Interviewer: What is the target?

Designer: An acid protease from a Flavobacteriaceae bacterium, possibly just one domain of it. The site combines a helical patch with neighbouring strands and loops.

Interviewer: The target sequence is: MKFVKKNLSKTNNTFLKDLLNKQQFVKVKLYKIKTQHLICFGSINNVKATFLIDTGASNSCISLENIDVYDLKTEGEKFEASGASDKKMEAILSKECKFKLGRFSMKKQKFVLLDLNHINSLLESQNVKKINGIIGAEFLKATKAIIDYNNLDLFLKI

The starting binder, a nanobody numbered sequentially along its chain, is: QVQLQESGGGVVGPGGSLRLACAFSGRTDGIHRMAWFRQTPGEERDFVAAISWSGGSTSYGDFVEGRFTITRDNAKNTVNLQMNFLKPEDTADYYCAATVRASRYIFKRYWGQGTQVTVSS

Predicted complex (target, then binder):
Amino acid sequence: MKFVKKNLSKTNNTFLKDLLNKQQFVKVKLYKIKTQHLICFGSINNVKATFLIDTGASNSCISLENIDVYDLKTEGEKFEASGASDKKMEAILSKECKFKLGRFSMKKQKFVLLDLNHINSLLESQNVKKINGIIGAEFLKATKAIIDYNNLDLFLKI
Amino acid sequence: QVQLQESGGGVVGPGGSLRLACAFSGRTDGIHRMAWFRQTPGEERDFVAAISWSGGSTSYGDFVEGRFTITRDNAKNTVNLQMNFLKPEDTADYYCAATVRASRYIFKRYWGQGTQVTVSS
């Protein structure tokens, strides 16, 4: 009595993956951490980075303290950014940089640079490794992203 | 305008230790941070450690897990990386990097030539 139910579930997941692959989507593996957030691995300017996927964030962000680690250049003037909290944060826009998530890559991604210490403090308090950035709605929309929570996959259109 | 020279690489057995040094010279008055990165063939660079020039604040890559310590010697213009409890996966080319502040949010990165660390299994 050991295998039938598993096969049916696997068949449904295979159809989605096969369809999206034929539509020029690239699969990026997601990982669920203790706080129930979804993360994935990539790089910025050829330096490895860990990203949190946040559909509630309007813009993709990189921690301001890591500007030199990722060799990020800035453009324009600082501005105020706000999230779910009332606290306003000073932010600045990066110039275009090389960006990868798993097998997905692009040469011209911009990030909002701001302080992520509050998020990383929460993660650290739960013995979860730090994140280096957040993938937000602008990127997910631009890549027609599909998040498969059942299989923990992120599909991004080339 | 900043010249970097790494030293101290070599071959060591698992569990062993190495101490890398990075000597820097030239126009050092704008240095913001000194850092170590590593790279294996076919992979992208991985951040190892950084130390701020003012205040001496340090940060480390997650894989370091307390095994490495970055320090600086302002009198000698050197940055050192003490590497303890080395594992085969620490085998890589190790690069020193300097970040110099050109203006408030404008930085320029300088790289050394690298030094090989090999941890034989």
């Amino acid at each position: 009595m050991k295998f039938v139910k598993k096969n049916l579930s696997k068949t449904n997941n295979t159809f989605l993956k096969d369809l999206l692959n034929k539509q020029q989507f690239v699969k990026v593996k997601l990982y669920k951490i203790k706080t129930q957030h979804l993360i994935c691995f990539g790089s910025i300017n050829n330096v490895k980075a860990t990203f949190l996927i946040d559909t509630g964030a309007s813009n993709s962000c990189i921690s301001l303290e890591n500007i030199d680690v990722y060799d990020l250049k800035t453009e324009g003037e600082k501005f105020e950014a706000s999230g779910a909290s009332d606290k306003k944060m000073e932010a600045i826009l990066s110039k275009e940089c090389k960006f990868k998530l798993g097998r997905f890559s692009m040469k011209k991604q911009k990030f909002v640079l701001l302080d992520l210490n509050h998020i990383n403090s929460l993660l650290e308090s739960q013995n979860v490794k730090k994140i280096n950035g957040i993938i937000g709605a602008e990127f997910l929309k631009a890549t027609k992203a599909i998040i498969d929570y059942n299989n923990l996959d992120l599909f991004l259109k080339i | 305008q900043v010249q970097l020279q790494e030293s101290g690489g070599g071959v060591v057995g698992p569990g062993g230790s190495l101490r890398l040094a990075c000597a820097f010279s030239g126009r050092t008055d704008g240095i913001h941070r000194m850092a170590w990165f590593r790279q294996t063939p076919g992979e992208e660079r991985d951040f190892v450690a950084a130390i701020s020039w003012s205040g001496g604040s340090t940060s480390y890559g997650d894989f370091v897990e307390g095994r490495f310590t970055i320090t600086r010697d302002n009198a000698k213009n050197t940055v050192n990386l003490q590497m303890n409890f080395l594992k085969p996966e620490d085998t890589a080319d190790y690069y020193c990097a300097a970040t110099v502040r050109a203006s408030r949010y404008i930085f320029k990165r300088y790289w050394g030539q690298g030094t090989q660390v090999t941890v034989s299994s």

How do they meet?

Designer: All structures here are predicted, and each verdict on binding is computed from the modelled interface rather than measured. The binder's framework lies against target Val47 and Val69 and forms salt bridges with Lys48 and Lys100. CDR1 and CDR3 converge on target Asp68, and CDR3 continues toward Thr74 and Ile92.

Interviewer: The first candidate combines Arg33Ala in CDR1 with Thr99Arg and Arg109Leu in CDR3. How does it fare?

Designer: It underperforms in silico, with no reliable pose. All three original residues touch target Asp68: Arg33 through a salt bridge, Thr99 by packing and Arg109 through a hydrogen bond to its backbone. Losing both arginines plausibly matters, but the mutations cannot be separated.

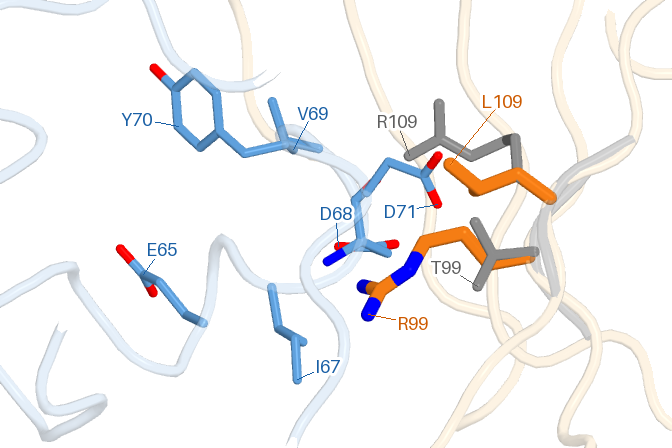
Arg109Leu and Thr99Arg, laid onto the earlier pose near target Asp68 and Asp71, with old side chains gray, new ones orange and target residues blue. Here and below, any dashes link polar atoms that lie close in one sampled model; some don't hold up in repeat predictions, and the text doesn't count them.

Interviewer: What about Arg33Lys, with Arg104Thr and Tyr105Phe in CDR3?

Designer: Predicted affinity decreases, and the pose is uncertain. In the parent sequence, Arg33 also bonds to the backbone of target Glu65, Arg104 sits near target Lys78, and Tyr105 rests against target Thr74 and Ile92. Lysine keeps the charge but offers fewer hydrogen bonds, and phenylalanine lacks the hydroxyl. Any of the three could be responsible.

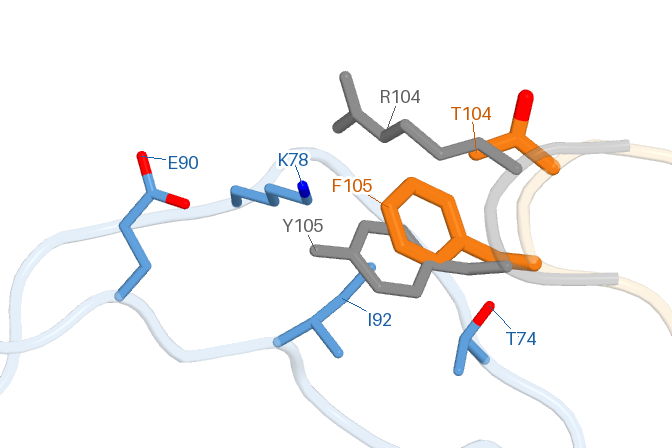
Tyr105Phe and Arg104Thr beside target Thr74, Lys78, Glu90 and Ile92.

Interviewer: And Thr99Ser with Arg104Tyr?

Designer: This pair is predicted to bind worse. It trims the side chain against target Asp68 and removes a positive charge near target Lys78. Easing that repulsion sounds helpful, and without a dependable pose the contacts cannot explain the result.

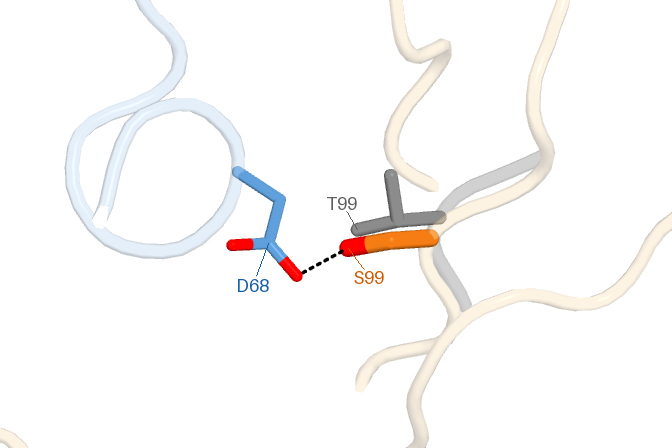
Thr99Ser beside target Asp68.

Interviewer: What does Arg109Phe do alone?

Designer: It brings a predicted loss, again without a trustworthy pose. A phenyl ring cannot donate arginine's hydrogen bond to the backbone of target Asp68, and probably suits this acidic patch poorly.

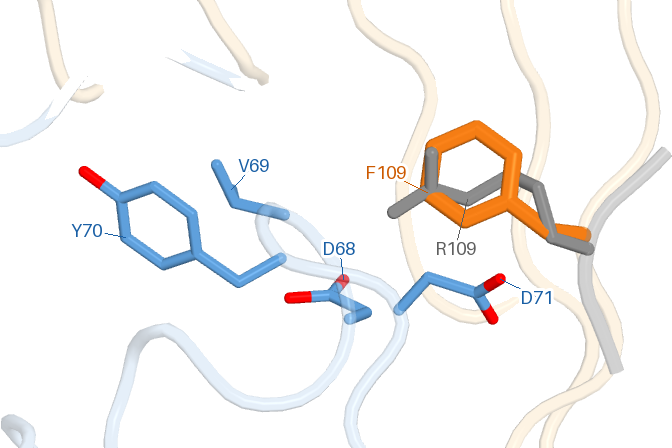
Arg109Phe near target Asp68, Val69, Tyr70 and Asp71.

Interviewer: And His32Tyr, in CDR1?

Designer: That gives a large predicted gain and becomes the parent sequence. Histidine only grazes target Asp68, whereas tyrosine lies against it. Binder Tyr105 also gains contact with target Leu64 and Ile67 and a hydrogen bond to Glu90, so the larger ring may help seat CDR3.

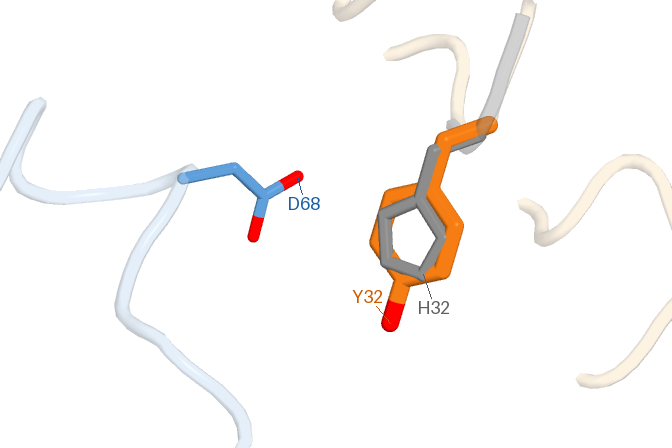
His32Tyr beside target Asp68.

Interviewer: How about Arg104Gln, Phe107Val and Arg109Val, all in CDR3?

Designer: Predicted affinity decreases sharply, and no convincing pose emerges. The candidate gives up the charge near target Lys78, the ring against Ile67 and the hydrogen bond to Asp68. That last loss echoes Arg109Phe, though the other mutations may contribute.

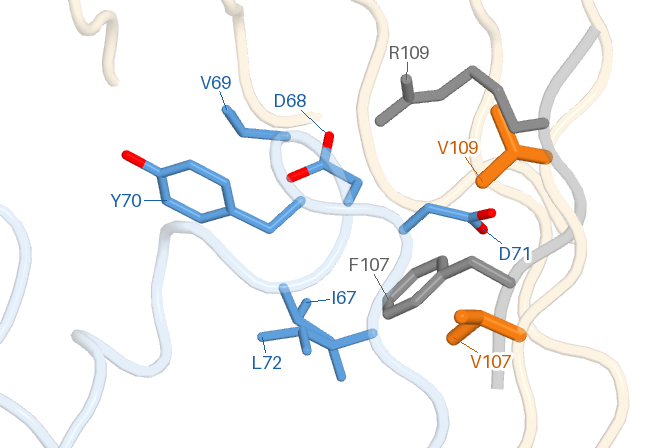
Phe107Val and Arg109Val along the target stretch from Ile67 to Leu72.

Interviewer: What happens with Gly55Asp in CDR2, plus Ala102Lys and Arg104Lys in CDR3?

Designer: The candidate outperforms in silico, and all three are carried forward. Binder positions 55 and 102 make no lasting contact before or after. Lys104 remains near target Lys78 but adds a salt bridge to Glu90, while binder Tyr105 loses its packing there. The bridge is a plausible cause, though it is not isolated.

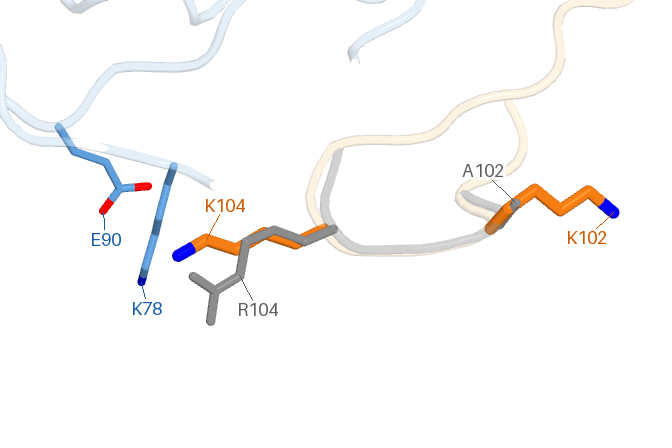
Arg104Lys and Ala102Lys, with target Lys78 and Glu90.

Interviewer: And Phe107Trp with Arg109Lys?

Designer: Predicted affinity is essentially unchanged, so the parent sequence stays. Tryptophan keeps phenylalanine's contacts with target Ile67 and Asp68 and extends to Asp71, Leu72 and Lys73. Lys109 preserves the bond to the Asp68 backbone and adds a salt bridge with Asp71. Binder Arg33 loses its packing against Asp68, and the extra contacts bring no net benefit.

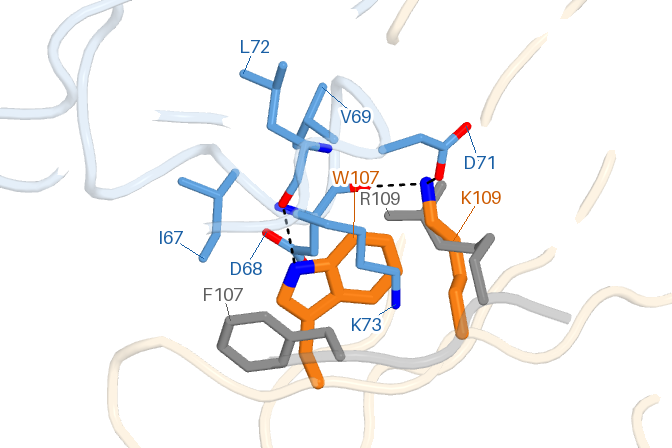
Phe107Trp and Arg109Lys near target Ile67, Asp68, Asp71, Leu72 and Lys73.

Interviewer: What about Tyr105Thr?

Designer: It is predicted to bind worse. Tyrosine spans target Leu64, Ile67, Thr74, Lys78 and Ile92 and hydrogen-bonds to Glu90. Threonine holds none of these contacts, presumably being too short, and binder Lys104 loses its salt bridge too.

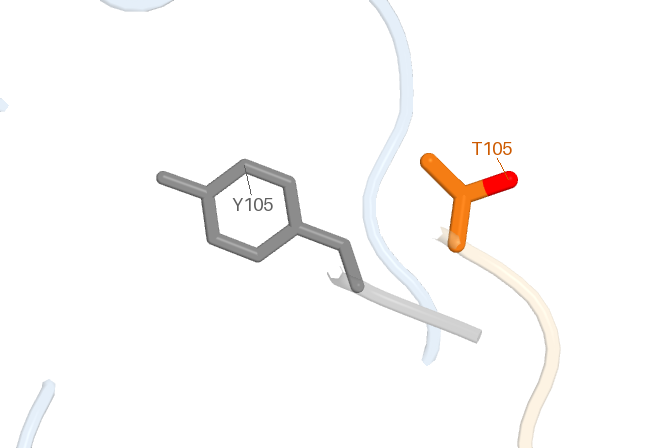
Tyr105Thr, with the old binder laid onto the new pose and no target residue close enough to draw.

Interviewer: And Tyr32Asn?

Designer: It performs about the same in silico and is not kept. Tyrosine touches target Asp68 only lightly in this parent sequence, while asparagine hydrogen-bonds to it. A ring therefore seems optional here.

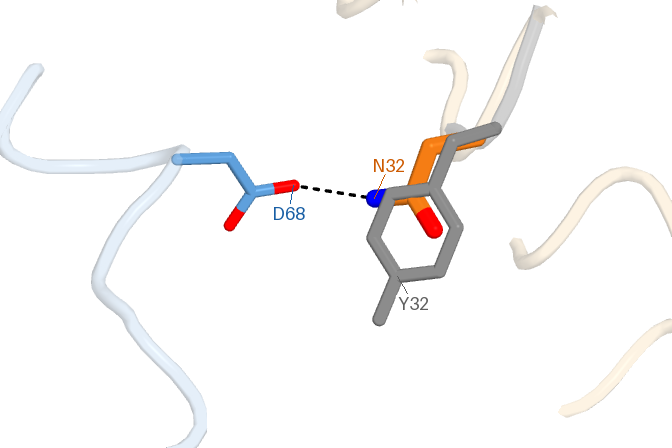
Tyr32Asn beside target Asp68.

Interviewer: How does Tyr32Lys with Phe107Asp fare?

Designer: The predicted loss is large. Lys32 makes no lasting contact. Asp107 gives up the ring's packing against target Ile67 and Asp68 and merely brushes Lys73. A negative charge probably fits badly near Asp68, but either mutation could be at fault.

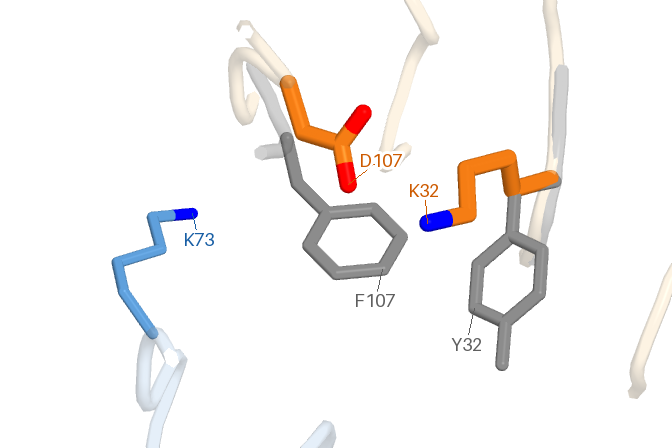
Phe107Asp and Tyr32Lys, with the old binder laid onto the new pose and target Lys73 drawn.

Interviewer: And Tyr32Arg alone?

Designer: It underperforms by a wide margin in silico. Arginine might be expected to pair with target Asp68, yet it loses even tyrosine's light touch. Perhaps a long, positive side chain sits poorly beside binder Arg33, but the contacts do not explain so large a drop.

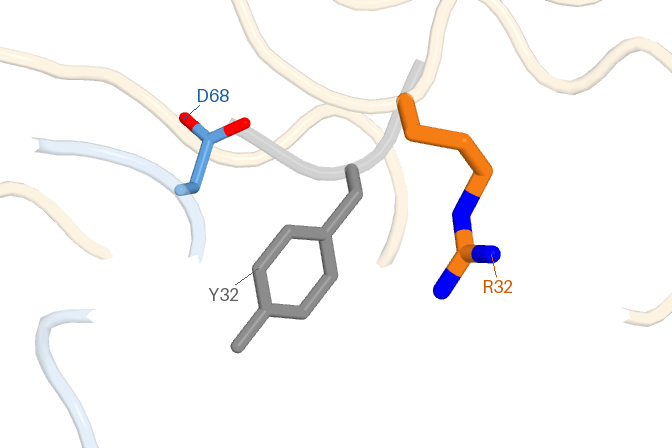
Tyr32Arg near target Asp68.

Interviewer: What does Tyr105Leu do?

Designer: Predicted affinity decreases steeply. Leucine only skims target Thr74 and Ile92, and both the hydrogen bond and binder Lys104's salt bridge to Glu90 disappear. Taken with threonine, this suggests that the spot needs tyrosine's reach and perhaps its hydroxyl, beyond simple hydrophobicity.

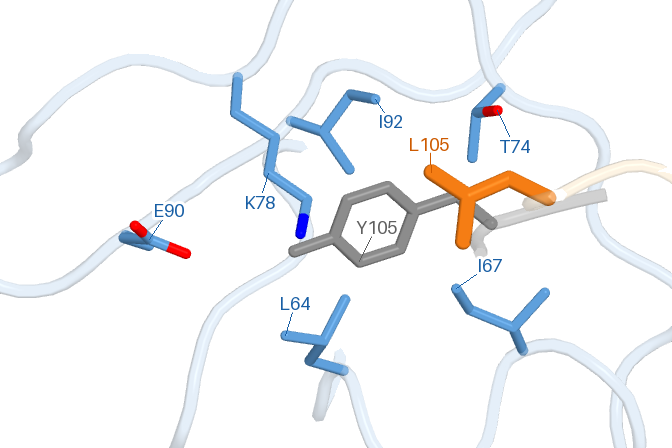
Tyr105Leu among target Leu64, Ile67, Thr74, Lys78, Glu90 and Ile92.

Interviewer: And Thr99Ser with Val100Ile, in CDR3?

Designer: The pair yields a predicted gain and enters the parent sequence. Serine keeps threonine's packing against target Asp68 and adds a hydrogen bond, while binder position 100 has no steady contact either way. Binder Tyr32 and Tyr105 gain packing against Asp68 and Glu90 respectively, and Arg33 loses some. Serine also appears in an earlier losing pair, so its value may depend on context.

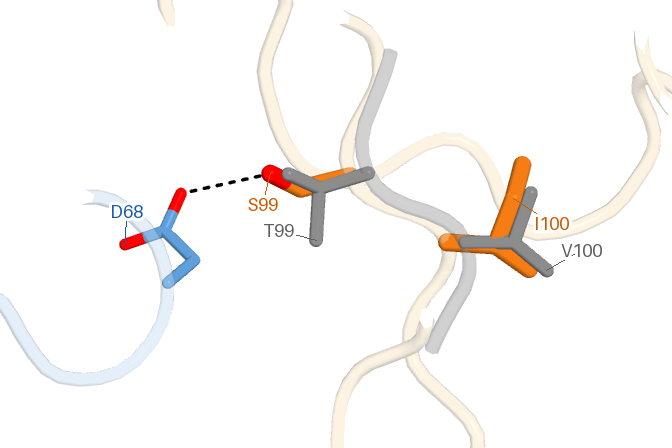
Thr99Ser and Val100Ile, with target Asp68.

Interviewer: What about Ile100Thr?

Designer: Predicted affinity holds level, so isoleucine stays. Neither residue keeps contact with the target, which suggests some tolerance here.

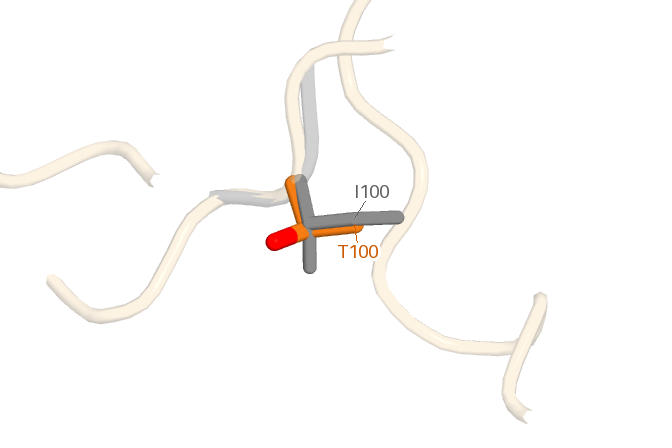
Ile100Thr, with no target residue close enough to draw.

Interviewer: Which design comes out best overall?

Designer: The one carrying His32Tyr, Gly55Asp, Thr99Ser, Val100Ile, Ala102Lys and Arg104Lys. It is predicted to bind far better than the start, with a confidently modelled interface.

Its sequence is: QVQLQESGGGVVGPGGSLRLACAFSGRTDGIYRMAWFRQTPGEERDFVAAISWSDGSTSYGDFVEGRFTITRDNAKNTVNLQMNFLKPEDTADYYCAASIRKSKYIFKRYWGQGTQVTVSS

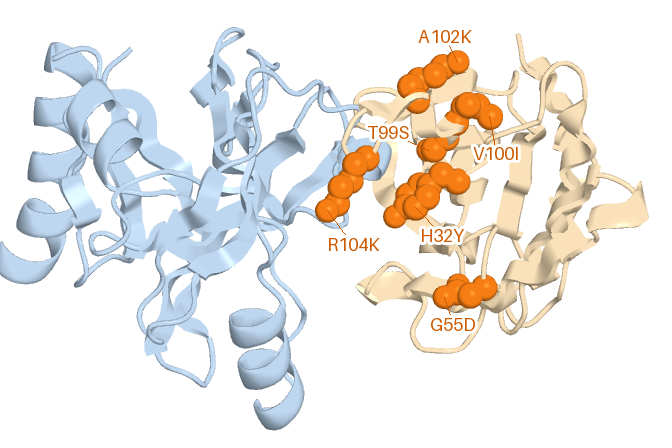
The final complex, with the target pale blue, the binder pale orange and side chains that differ from the start as orange spheres.

Interviewer: So what does this target want from a binder?

Designer: The predictions favor surrounding target Asp68 with polar partners: binder Arg33, Ser99, a positive hydrogen-bond donor at 109, and neutral tyrosine or asparagine at 32. They favor an aromatic ring at 107 against target Ile67, and Tyr105 across Leu64, Ile67 and Ile92, joining Lys104 at Glu90. The framework contacts, including binder Phe37, Glu43 and Glu44, carry the rest, though no mutation tests them.

They disfavor long positive side chains at binder position 32, smaller nonaromatic ones at 105, hydrophobic replacements at 109 and, less certainly, losing the ring at 107.